# An antibody Fv against a DUF2288 protein

## The starting interface

Our starting design was an antibody Fv, set against a DUF2288 domain-containing protein from Halothiobacillus.

Target sequence: MNLPMNPENEPRDTVSTSIACEEPLDRWALFFGQTAPIGWAQIEPFFARGQVIHVGSSLDLVEVAVAVAEDDKSRVADWMASGDFVLLPTDIARHWSSDAADLWGVVVTPWVLIQDRSSNDAPVE

Starting design: VH: EVQLLESGGGLVQPGGSLRLSCAASGFTDDFLLMAWVRQAPGKGLEWVSRITLSSSYIHYADSVKGRFTISRDNSKNTLYLQMNSLRAEDTAVYYCAGFDPGGLTALEILFALVFNHWGQGTLVTVSS VL: DIQMTQSPSSLSASVGDRVTITCRASQSVSSYLAWYQQKPGKAPKLLIYKASTLQTGVPSRFSGSGSGTEFSLTISGLQPDDFATYYCQQYYGKSRTFGQGTKVEIK

Modelled complex:
Amino acid sequence: MNLPMNPENEPRDTVSTSIACEEPLDRWALFFGQTAPIGWAQIEPFFARGQVIHVGSSLDLVEVAVAVAEDDKSRVADWMASGDFVLLPTDIARHWSSDAADLWGVVVTPWVLIQDRSSNDAPVE
Amino acid sequence: EVQLLESGGGLVQPGGSLRLSCAASGFTDDFLLMAWVRQAPGKGLEWVSRITLSSSYIHYADSVKGRFTISRDNSKNTLYLQMNSLRAEDTAVYYCAGFDPGGLTALEILFALVFNHWGQGTLVTVSS
Amino acid sequence: DIQMTQSPSSLSASVGDRVTITCRASQSVSSYLAWYQQKPGKAPKLLIYKASTLQTGVPSRFSGSGSGTEFSLTISGLQPDDFATYYCQQYYGKSRTFGQGTKVEIK
């Protein structure tokens, strides 16, 4: 099973059809398939480069990834304003580095989006 | 060039009400975040309130919570501040501020959600 | 709300001087820290965001540093145009609180 196997199921000549309606299901399915449990050891190098985004537990991580990839500035700004989309705070990173947490991740290059699924009722303030 | 212009300031008695407006003009129609910031005579800047483009996320400074209401009408590119139960300490120049993303992508706005556009202010005086 | 404390409240300096203004947050704001310049009778102007990133069109004599709770703004080679009041502002989370301001005056 080849993870870097994604030959893009989109047509090759998408330039002439760049104004065509994007297929939300196709992009959603791509990010859904790439969303996986992840450990701190895998996250740490990206955190050290300032490339890890904390996604609030009340959001759908795949929906967030799709919105970022589709350049949905309004929704991203909403989530930043609510505190659900921020650069991973150092205190949370320290907590994750020492405790087992139910972390899930997806990459929207150059960012790694990480969500803690240990509890869905503990908003970060 | 994008411009913000406040209006609606004036003299009002304590306990009174006033509505400020801020019109945005120019070639952008998407301030992702807008805010009111006030400055009492001879004093520093004090954040009052902010609102997202969708109007889904609104937050107030404690000093105005329950008395002031921020809103925006995106079809008119206008920000509002309804001020009720005004007090002498509300006397200030009220600035409209906004974040225009320009050419930044959703990925690039992570650290850029600051106020890069400001109006020139409108004076509110609360006095008997 | 996160409290922002600037020091000094004012300073006197000459053209060509190097000046440094500090800003402390009551809790960590990561790198979500901006600096604004304001001249009398004028609106504030954004100088720096992300603690150290210069806004387009801002002269390179301005620099910012810090993260977490402690930040500074440095002006290297002060010019006549730089005599103004400077404000830090945190933009972590929901609020947008300002420091009290630092007035830079001609000696």

Every structure and binding effect here was computed, not measured in a laboratory. Binder residues carry the prefix VH or VL, and target residues carry none. Numbering runs sequentially along each chain, without an antibody scheme.

CDR-H3 supplied most of the contact. VH A106, VH L107, VH I109, VH L110, VH F111 and VH L113 covered a largely hydrophobic surface that included I53, V68, V76, M80, F85, L87 and W111. CDR-H1 rested against helix residues K73 and A77, CDR-H2 hydrogen-bonded to D78, and VL Y32 bonded to the backbone of L87. Each trial made replacements in the best design so far, which we call the working design.

## Along the target's helix

Trial 1 paired VH L32W with VH L113F. Once both were made, the binder was predicted to grip far more loosely than the starting design, which stayed in place. The tryptophan in CDR-H1 touched K73 and A77, as leucine had, while the phenylalanine in CDR-H3 kept M80 and added A81. But the pose shifted: VH D29 gained a salt bridge to K73, and VH P101 and VH A106 lost their packing against that lysine. The added bulk may have displaced the binder, though this trial could not say which ring mattered.

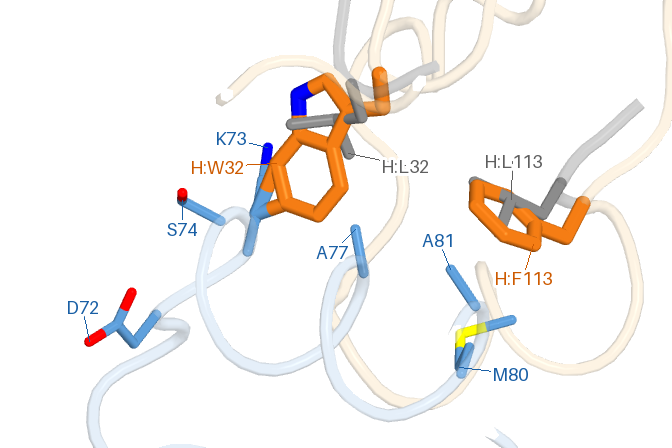
VH L32W and VH L113F are shown with K73, A77, M80 and A81, with old side chains in gray, new ones in orange and target residues in blue. Throughout, dashed lines are the polar contacts of just the one model drawn; only those that persist from model to model count as bonds in the text.

Trial 2 evaluated VH P101D with VL K94R. This binder was predicted to bind more strongly, and it became the working design. In CDR-H3, proline had merely leaned on K73, whereas aspartate formed a salt bridge with it. In CDR-L3, lysine had grazed A81 and S82, whereas arginine lay against S82 and E125. Both new side chains sat near an opposite charge, so either could have helped.

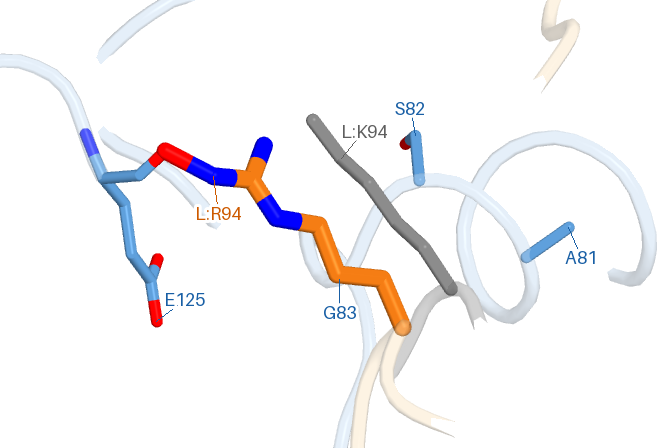
VL K94R is shown with A81, S82, G83 and E125.

Trial 3 combined VH S54N and VH A106R. As a variant of the working design, this was a far weaker predicted binder and was dropped. Serine in CDR-H2 had hydrogen-bonded to D78, and asparagine bonded to S74 instead. Arginine kept alanine's backbone bond to D71 and reached V68, but gave up K73 and V76. Losing the D78 bond, crowding a small site, or both could explain the result.

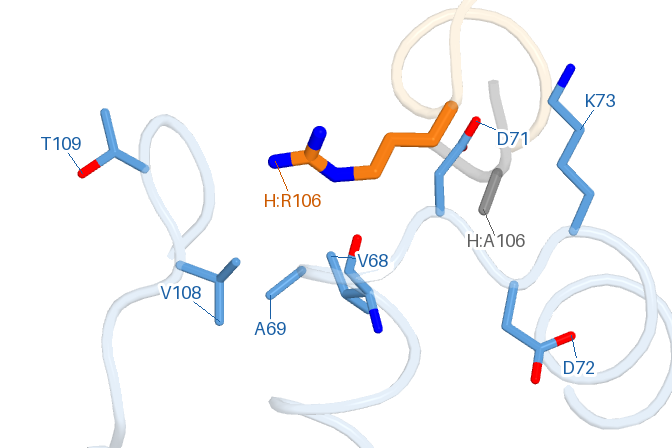
VH A106R is shown among V68, D71, D72 and K73.

## CDR-H3 and the hydrophobic surface

Trial 4 introduced VH L107D. Once it was made, the modelled grip was looser, and the working design stood. Leucine had nestled against V68 and W111. Aspartate still touched W111 and even hydrogen-bonded to it, but lost V68. That bond probably could not repay the cost of stripping water from a charge in such oily surroundings.

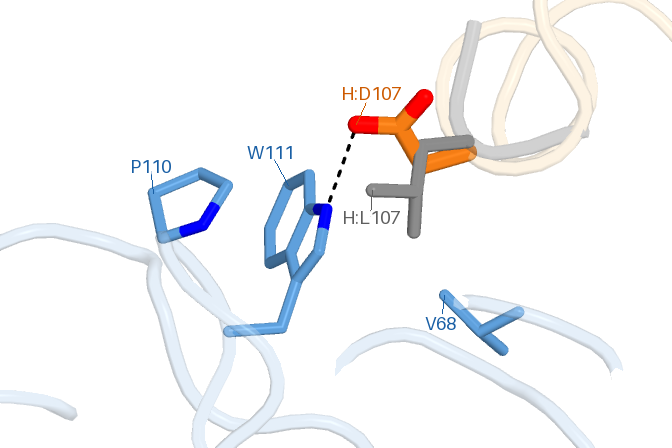
VH L107D is shown with V68, P110 and W111.

Trial 5 evaluated VH I109L. Predicted binding was stronger, and the replacement was carried forward. Both isomers touched K73 and M80, so their own contacts did not explain the gain. Nearby, VH L110 gained V86 and L87 while losing M80, and VH L107 traded its packing against W111 for a backbone hydrogen bond. Moving the side chain's branch point may have let the loop settle better.

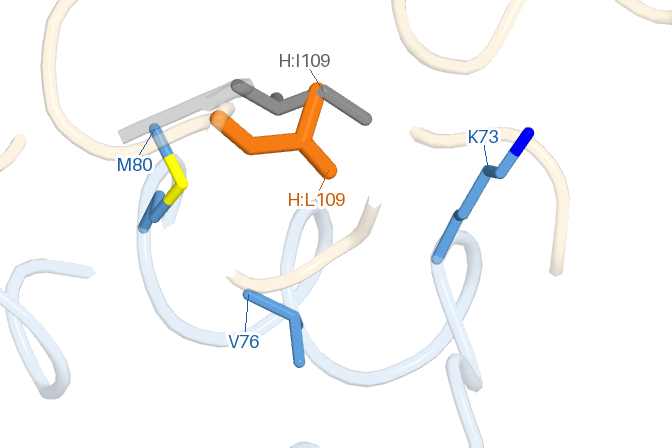
VH I109L is shown with K73, V76 and M80.

Trial 6 brought VH L107D into this updated loop. As a variant of the working design, it was computed to be a far weaker binder and was discarded. Aspartate again bonded to W111 and gave up leucine's contact with V68. A penalty in both backgrounds suggested that the site itself disfavored the charge.

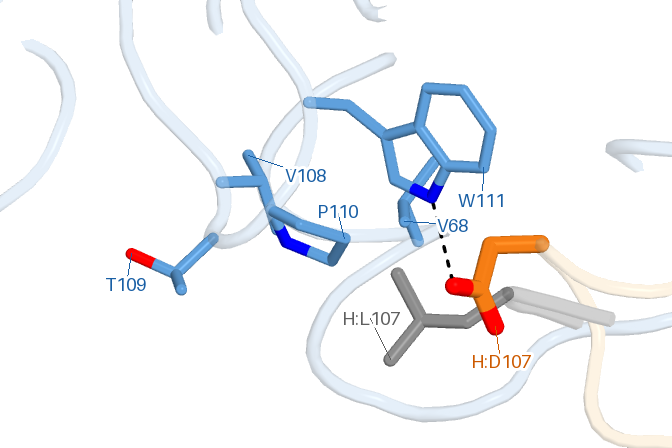
VH L107D is shown with V68, V108, T109, P110 and W111.

Trial 7 joined VH T105S to VH A106V. With both made, the expected grip was about as tight as before, and neither was kept. Serine, like threonine, only brushed D71 and K73. Valine retained alanine's contacts and added V68 and D72, but neighboring VH L107 lost V68. The loop may simply have exchanged one contact for another.

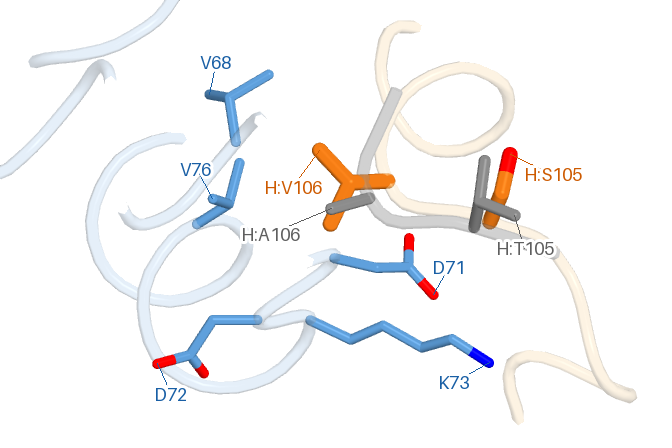
VH T105S and VH A106V are shown with V68, D71, D72, K73 and V76.

Trial 8 evaluated VH A106V with VH L107D. This binder was predicted to bind far more weakly, so the working design remained. Valine again reached V68, while aspartate left it and bonded to W111. Given trial 6, aspartate was the likely cause, and covering V68 from next door evidently did not compensate.

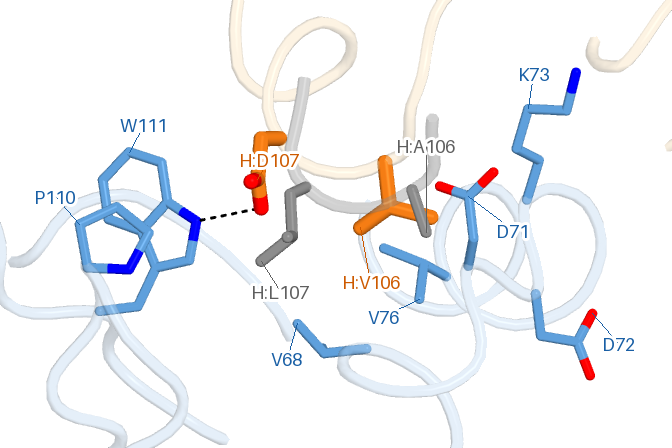
VH A106V and VH L107D are shown with V68, D71, V76 and W111.

Trial 9 took VH T105S alone. This variant was an equally effective binder in the prediction and was not adopted. Both residues only skimmed D71 and K73, so threonine's extra methyl group apparently contributed little.

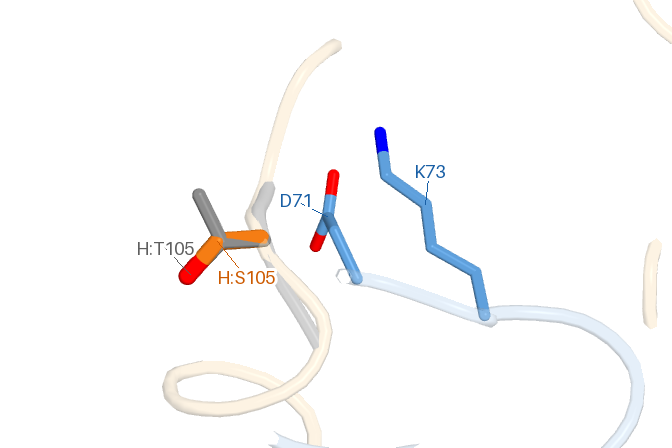
VH T105S is shown with D71 and K73.

Trial 10 isolated VH L113F. Once it was made, the computed grip was about the same, and leucine stayed. The ring kept M80 and A81 and added A77, while VH A106 slipped from K73 and V76. This cast suspicion for trial 1 on VH L32W or on the pairing, although the background had since changed.

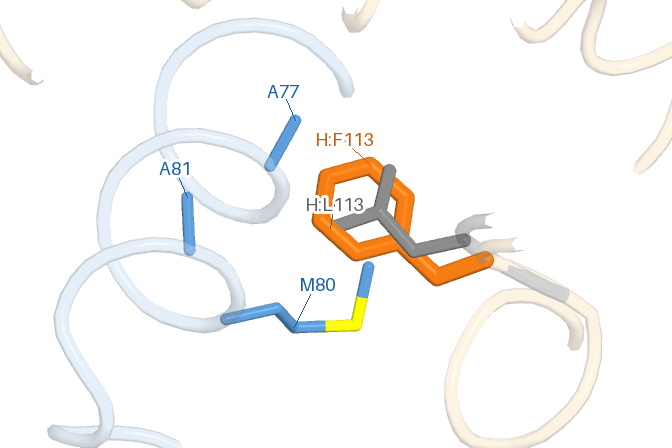
VH L113F is shown with A77, M80 and A81.

Trial 11 evaluated VH L107M. The binder was predicted to bind more strongly and became the working design. Leucine had touched V68 and bonded through its backbone to W111. Methionine lost that bond but lay against I53, V68, F85 and W111. Its longer, flexible, nonpolar chain probably filled this hydrophobic patch better, a reading that also fit the results with aspartate.

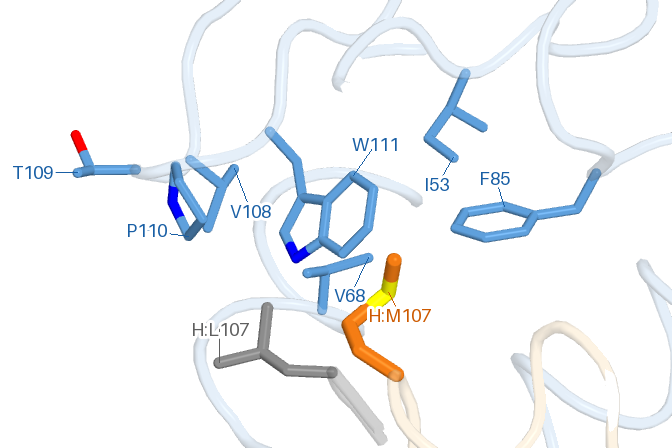
VH L107M is shown among I53, V68, F85 and W111.

## Around the hydrophobic surface

Trial 12 made VL R94K, restoring the original lysine. As a variant of the working design, it was predicted to be an equally effective binder, and arginine was retained. Arginine had touched S82 and P123, formed a salt bridge with E125 and shared a backbone hydrogen bond with V124. Lysine kept only S82. Those contacts with the target's tail apparently added little, which pointed to VH P101D as the likelier source of the gain in trial 2.

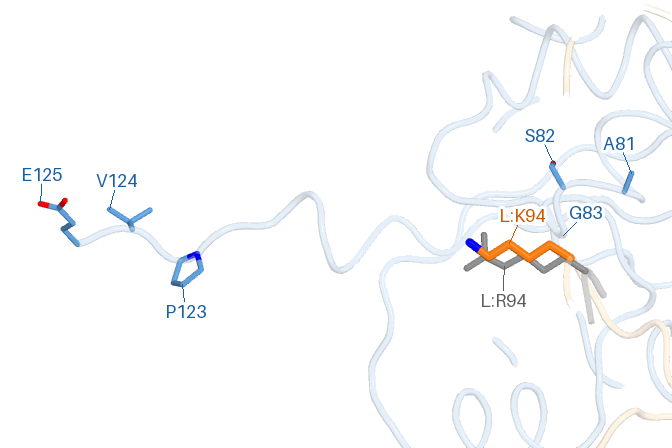
VL R94K is shown with S82, P123, V124 and E125.

Trial 13 placed VH L104F in CDR-H3. Once it was made, the binder was expected to grip about as tightly, and the working design was unchanged. Both residues hydrogen-bonded to K73 through the backbone, which presumably made the choice of side chain unimportant.

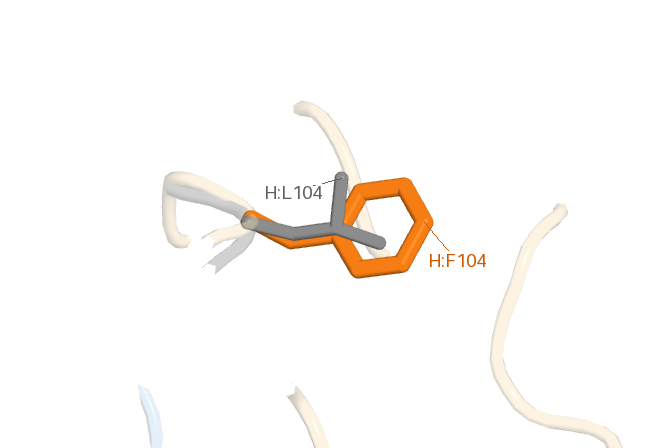
VH L104F is shown with no target residue close enough to be drawn.

Trial 14 evaluated VH L113V. Modelled binding was far weaker, and the replacement was dropped. Leucine had sat against M80 and A81, while valine scarcely reached M80. Since phenylalanine had been tolerated, this position seemed to need reach as well as hydrophobicity.

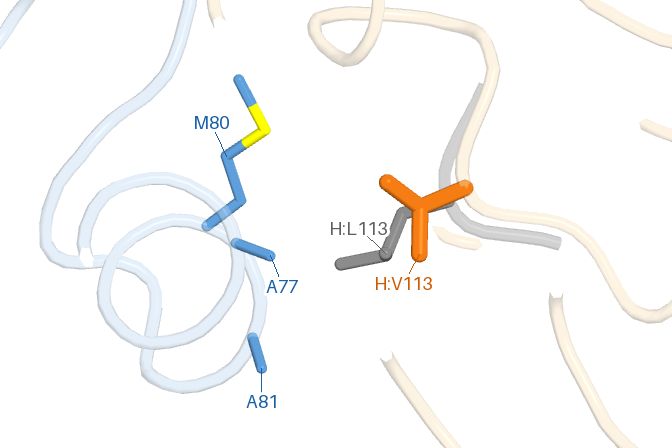
VH L113V is shown with A77, M80 and A81.

Trial 15 made VH Y57F in CDR-H2. This variant was computed to bind about as well as the working design, and tyrosine stayed. Either ring rested against A81 and S82, so the hydroxyl appeared dispensable. VH R50 regained a hydrogen bond to the A81 backbone, but that bond had also appeared in several variants with weaker predicted binding, making it a poor guide.

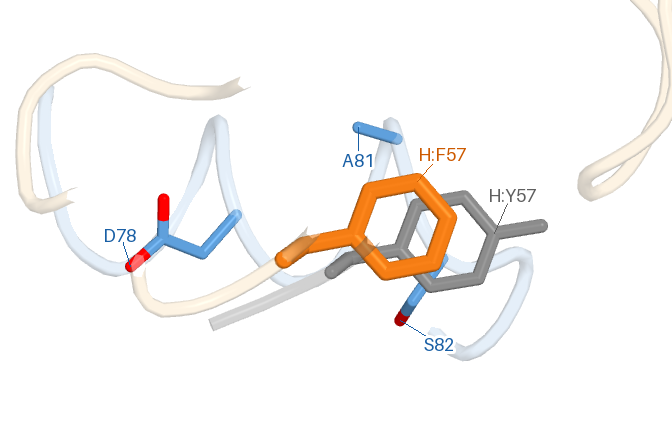
VH Y57F is shown with D78, A81 and S82.

## The whole interface

The best design was the one from trial 11, carrying VH P101D, VH L107M, VH I109L and VL K94R. It was predicted to bind far more strongly than the starting design, and its interface was modelled with confidence.

Final design: VH: EVQLLESGGGLVQPGGSLRLSCAASGFTDDFLLMAWVRQAPGKGLEWVSRITLSSSYIHYADSVKGRFTISRDNSKNTLYLQMNSLRAEDTAVYYCAGFDDGGLTAMELLFALVFNHWGQGTLVTVSS VL: DIQMTQSPSSLSASVGDRVTITCRASQSVSSYLAWYQQKPGKAPKLLIYKASTLQTGVPSRFSGSGSGTEFSLTISGLQPDDFATYYCQQYYGRSRTFGQGTKVEIK

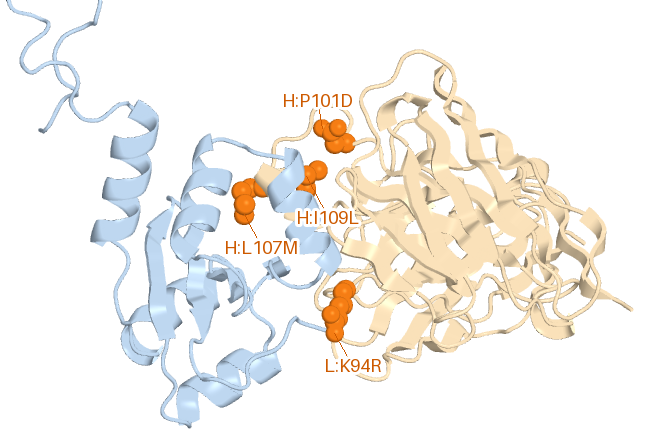
The final complex is shown with the target in pale blue, the binder in pale orange and the side chains that differ from the start as orange spheres.

So what did this target want? The predictions favored a hydrophobic CDR-H3, with VH M107 against I53, V68, F85 and W111, VH L109 beside M80, and at least leucine's reach at VH 113. VH L110 and VH F111 covered the target's strands, though neither was varied. Around that core, the favored design placed an acid at VH 101 opposite K73, a small residue at VH 106, and short hydrogen-bond donors, VH S54 and VH S56, beside D78. Conservative replacements at VH 57, VH 104, VH 105 and VL 94 made little predicted difference.

The predictions argued most clearly against aspartate at VH 107 and against shortening VH 113 to valine. They also cautioned against VH L32W, VH S54N and VH A106R, although each of those was tried only as part of a pair.